Mutating a minibinder against a protein tyrosine phosphatase

The target is a protein tyrosine phosphatase with this sequence: MIKNVLIVCHANVCRSPAAEQLFRERLSEQTGSRPESFQSAGLRARDGDDMDPVMQWLLAERGVKVGGHQSRRLTSRLVRSADLVLVTERRQVAAVERIEPTARGKVYALGNWENSDVSDPHGLHESAYRQSLELMDRMVKGWLSRICQ

The starting binder is: NEEKEKEEMEKLKEKARRELYGEGGEESEEESEEDKELRRYLRESGDKDAQELIEEYYRFYEKFGKANPKMSPDSFIRSMKRRLRAHMERKQ

Every structure and every effect on binding described here comes from computation rather than experiment.

The first variant puts tyrosine in place of the binder's Glu56 and scores far below the starting design. Glu56, in helix 3, lies against the target's His125 and Glu126, hydrogen bonding to His125 and the Glu126 backbone. With tyrosine, the model finds no reliable binding arrangement. A bulky ring may be unable to reproduce those bonds.

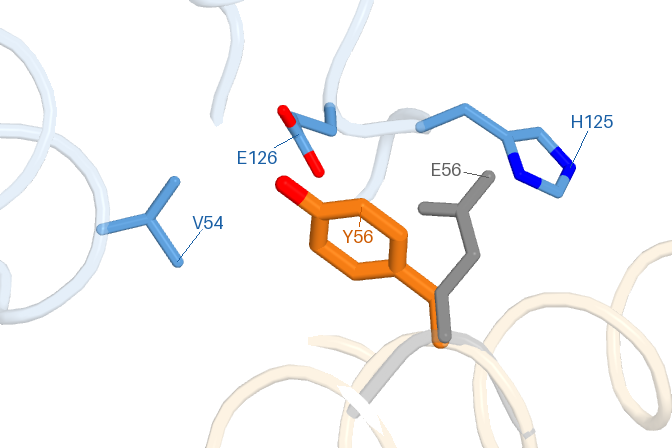
Tyrosine in place of Glu56, overlaid on the earlier pose near Val54, His125 and Glu126, with the old side chain gray, the new one orange and target residues blue. Dashes in these pictures mark polar contacts in a single prediction; some don't hold up in repeat predictions, and the text doesn't count them.

Asparagine in place of the binder's Glu56 is predicted to diminish binding sharply. It removes a negative charge close to the target's Glu126, yet the complex becomes uncertain. The shorter, neutral amide probably cannot make glutamate's hydrogen bonds.

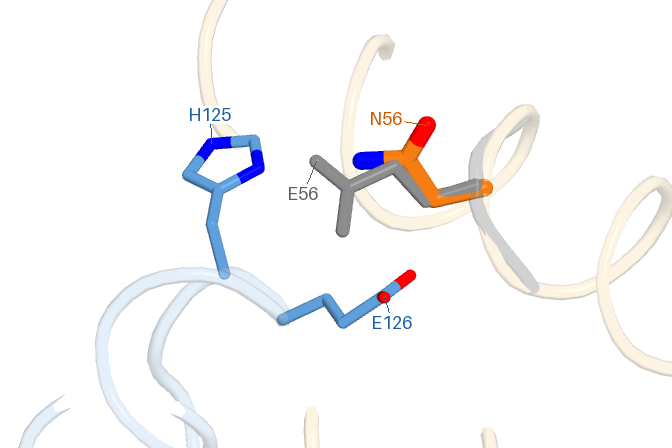
Asparagine in place of Glu56, overlaid on the earlier pose beside the target's His125 and Glu126.

With tryptophan in place of Phe60, in helix 3, the binder is less likely to bind, by the model. Phenylalanine packs against the target's Pro53, Val54 and Trp57, whereas tryptophan keeps only Trp57. The binder's Tyr57 gains contact with Pro53, but its Asp49 loses a hydrogen bond to His125, and its Arg83 trades a salt bridge with Asp52 for a bond to the Leu124 backbone. The larger ring seems to fit this hydrophobic patch less well.

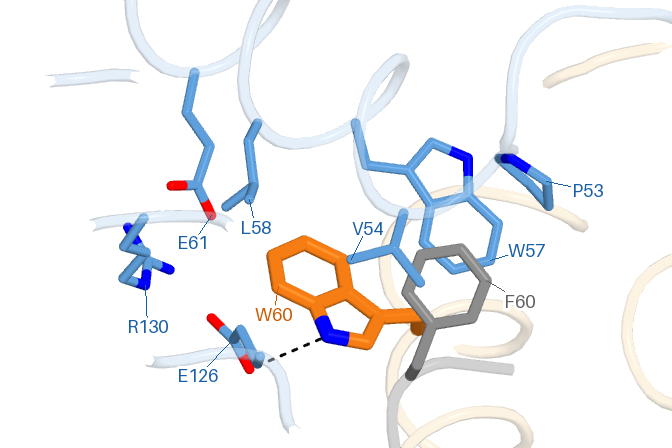
Tryptophan in place of Phe60, with target residues including Pro53, Val54 and Trp57.

Glycine in place of the binder's Arg90, in helix 4, is predicted to be very harmful. Arginine hydrogen bonds to the backbone of the target's Asp120 and His122 and rests against Leu124. Glycine has no side chain to reach that loop, and no dependable pose remains.

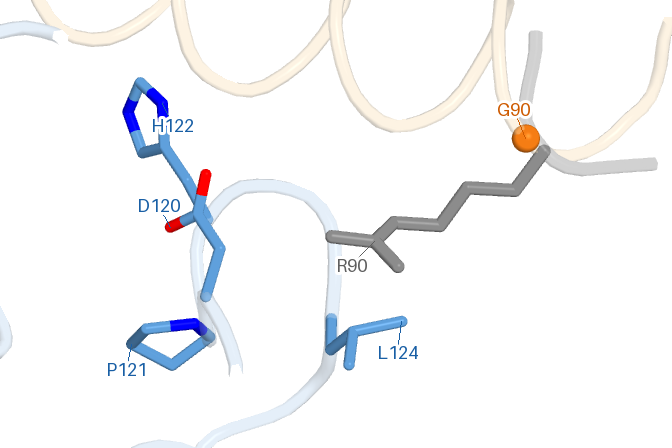
Glycine in place of Arg90, with the target's Asp120, Pro121, His122 and Leu124.

A variant with glutamate in place of the binder's Asp49, in helix 3, scores far below the running best, still the starting design. Aspartate touches and hydrogen bonds to the target's His125, while the variant cannot be placed with confidence. The charge is unchanged, so the extra length may be the problem.

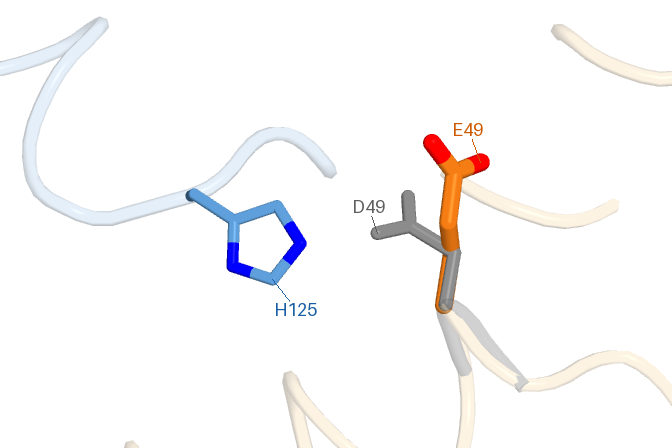
Glutamate in place of Asp49, overlaid on the earlier pose beside the target's His125.

Aspartate in place of the binder's Glu56 is predicted to diminish binding greatly, and again the model settles on no trustworthy complex. Keeping the charge is evidently not enough. Together with tyrosine and asparagine, this suggests that bonding to the target's His125 and Glu126 backbone depends on glutamate's particular reach and shape.

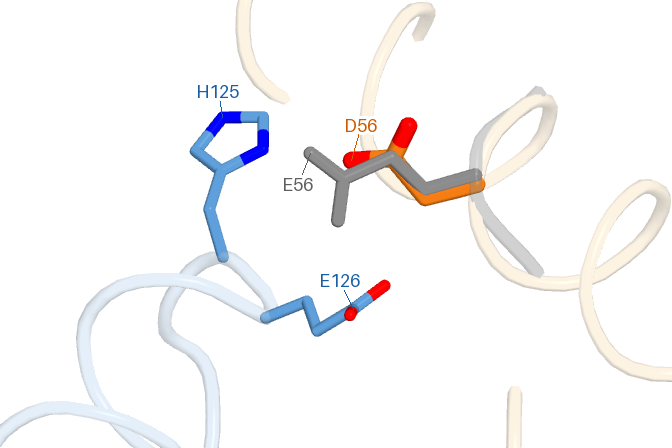
Aspartate in place of Glu56, overlaid on the earlier pose beside the target's His125 and Glu126.

By the model, leucine in place of the binder's Ala86 makes binding far less likely. Alanine's methyl group, on helix 4, sits against the target's His122. With leucine the pose is uncertain, perhaps because there is no room for a larger side chain.

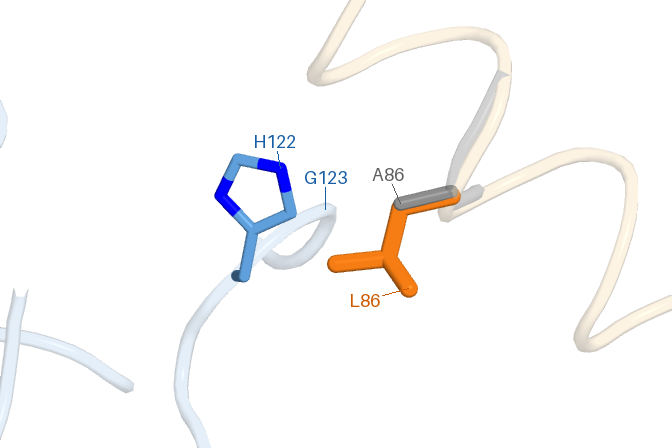
Leucine in place of Ala86, overlaid on the earlier pose near the target's His122 and Gly123.

Serine in place of the binder's Arg90 scores far below the running best and yields no convincing pose. Serine can donate a hydrogen bond and is still no rescue. As with glycine, the likely deficit is arginine's long reach to the target's Asp120 and His122 backbone.

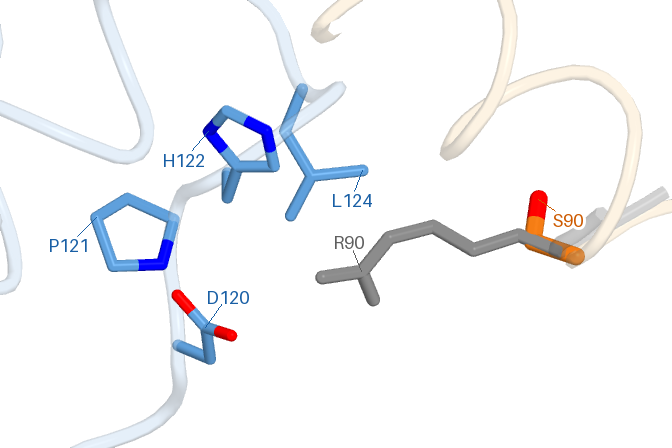
Serine in place of Arg90, overlaid on the earlier pose near the target's Asp120, Pro121, His122 and Leu124.

Isoleucine in place of the binder's Leu53, in helix 3, is predicted to be strongly harmful. Leucine packs against the target's His125, but its isomer leaves the binder without a well-defined placement. Both are hydrophobic, so shape probably matters: isoleucine branches closer to the backbone.

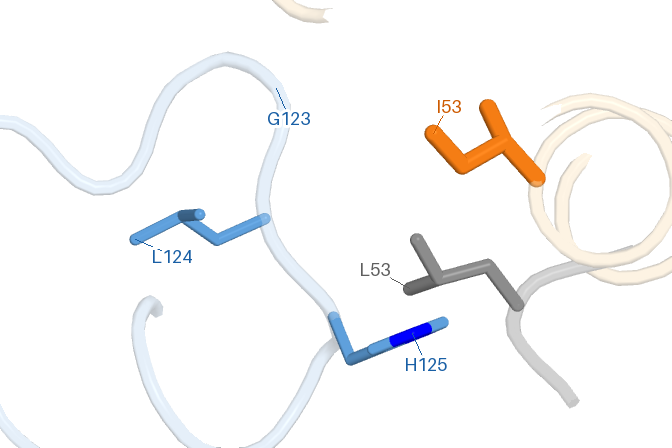
Isoleucine in place of Leu53, with the target's Gly123, Leu124 and His125.

Methionine in place of the binder's Phe64, in helix 3, is predicted to boost binding, and this variant becomes the running best. The pose shifts, and the flexible methionine meets the target's Pro53, whereas phenylalanine lies on Trp57. The binder's Tyr57 gains a hydrogen bond to Asp52 and packing on Pro53, while its Phe60 exchanges Pro53 for Glu126. The binder also gives up its Asp49 hydrogen bond to His125 and its Arg83 salt bridge with Asp52, so neither appears essential. The benefit may come from the overall reseating.

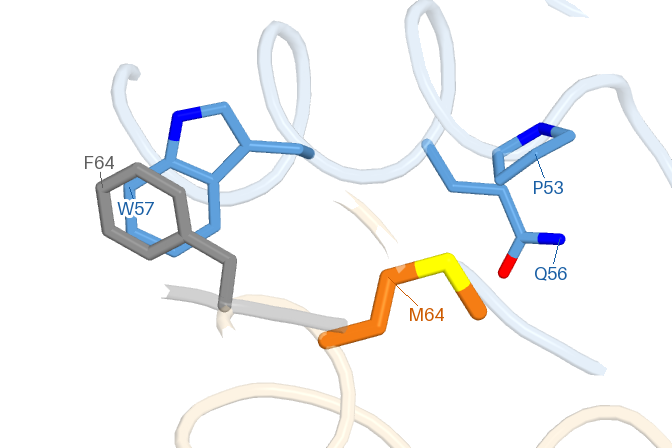
Methionine in place of Phe64, with the target's Pro53, Gln56 and Trp57.

Adding methionine in place of the binder's Pro69 scores above the running best, and the mutation is carried forward. Proline, in the loop between helices 3 and 4, makes no consistent contact. Methionine reaches the target's Gln56, Trp57 and Ala60, plausibly extending the nonpolar interface along that helix. The binder's Met64 also picks up Gln56, and its Ser79 picks up Pro53.

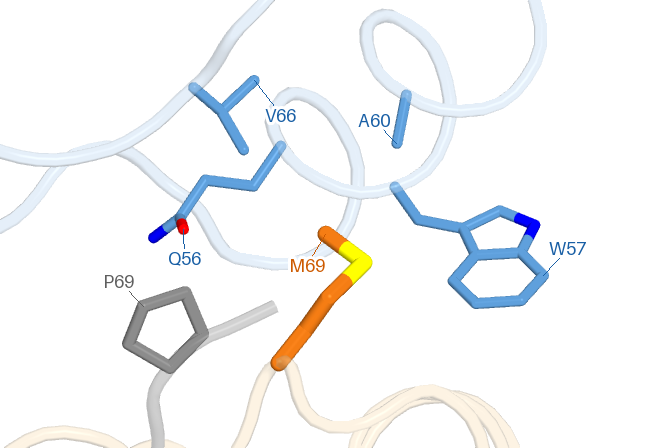
Methionine in place of Pro69, with the target's Gln56, Trp57, Ala60 and Val66.

Alanine in place of the binder's Leu53 is predicted to diminish binding severely. Packing on the target's His125 disappears, and the binder's Glu56 loses both hydrogen bonds and its packing on Glu126. Given the isoleucine result, leucine's size and shape both seem to matter, possibly by holding His125 where Glu56 can engage it.

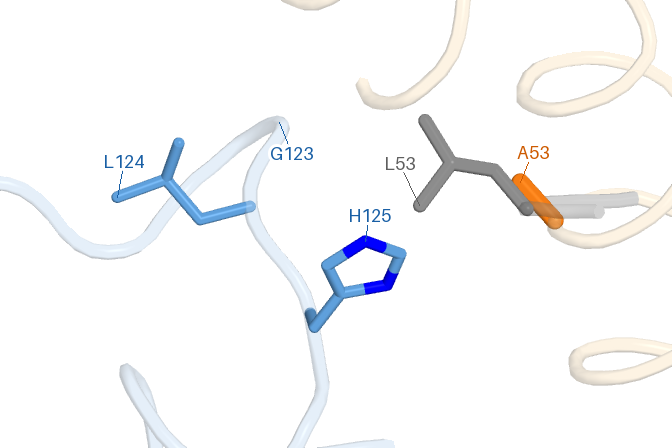
Alanine in place of Leu53, with the target's Gly123, Leu124 and His125.

Tyrosine in place of the binder's Arg82, in helix 4, is predicted to be harmless, though no real gain, and is not kept. Arginine's packing and salt bridge with the target's Asp49 give way to a hydrogen bond with the same residue, and the binder's His87 gains a bond to the Gly123 backbone. These exchanges may roughly cancel.

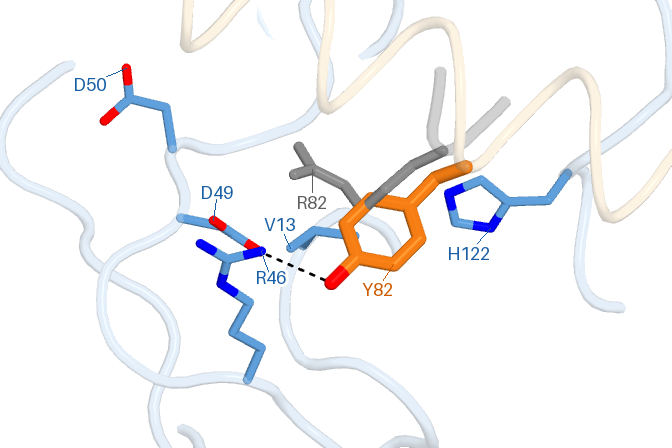
Tyrosine in place of Arg82, with target residues including Arg46, Asp49 and Asp50.

With phenylalanine in place of Arg83, in helix 4, the binder is more likely to bind, by the model, and the running best takes on this mutation. In the preceding pose, arginine hydrogen bonds to the target's Leu124 backbone and Tyr129, also packing on the latter. Phenylalanine gives up those bonds but lies against His122, Gly123, Leu124 and Tyr129, a surface that apparently suits a flat, nonpolar ring. The binder's Met64 adds contact with Trp57, and its His87 bonds to the Gly123 backbone.

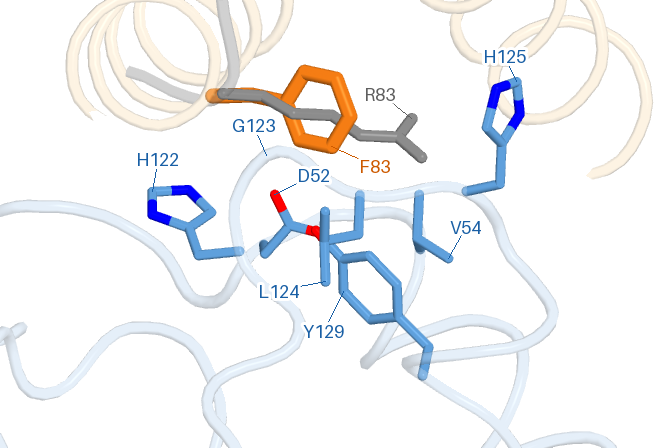
Phenylalanine in place of Arg83, with target residues including His122, Gly123, Leu124 and Tyr129.

Lysine in place of the binder's Arg78, in helix 4, scores about level with the running best and is not adopted. Neither side chain has lasting contact with the target, which probably explains the indifference.

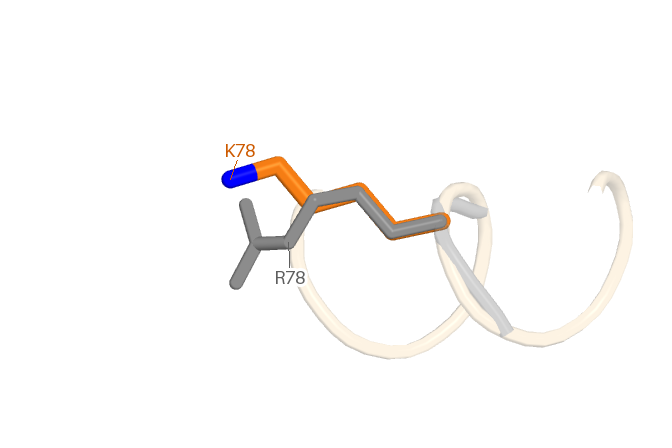
Lysine in place of Arg78, with no target residue close enough to be drawn.

The best design overall carries methionine in place of Phe64, methionine in place of Pro69 and phenylalanine in place of Arg83. It scores far above the start, with a confidently predicted interface. Its sequence is: NEEKEKEEMEKLKEKARRELYGEGGEESEEESEEDKELRRYLRESGDKDAQELIEEYYRFYEKMGKANMKMSPDSFIRSMKRFLRAHMERKQ

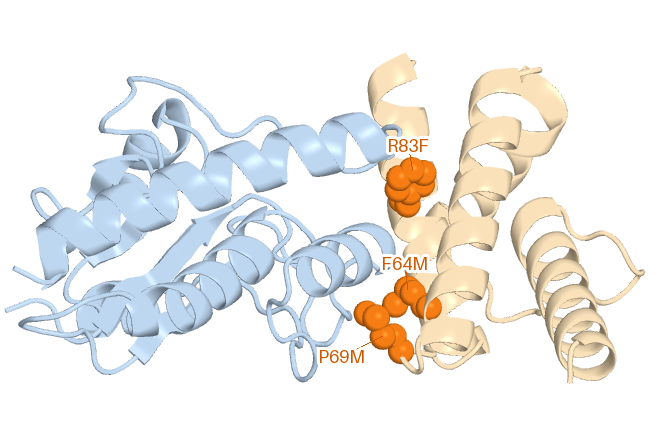
The whole final complex, with the target pale blue, the binder pale orange and side chains that differ from the start as orange spheres.

The predictions favor a binder that grips two parts of this target. At the target's Asp120 to Glu126 stretch and nearby Tyr129, they favor a precise fit: leucine at binder position 53 against His125, glutamate at 56 for hydrogen bonds, phenylalanine at 83 for broad packing, small alanine at 86 against His122, and long arginine at 90 to reach the loop backbone. On the target helix bearing Pro53, Val54, Trp57 and Ala60, they favor hydrophobic cover from phenylalanine at binder position 60 and flexible methionines at 64 and 69, with the binder's Tyr57 bonding to the neighboring Asp52. Position 82 tolerates either arginine or tyrosine as a partner for the target's Asp49, and position 78 accepts either arginine or lysine.

The predictions disfavor shortening binder residues 53, 56 or 90 and adding bulk at 56, 60 or 86. Around the target's His125, even conservative mutations are predicted to be costly, including isoleucine at 53, aspartate at 56 and, in the starting pose, glutamate at 49.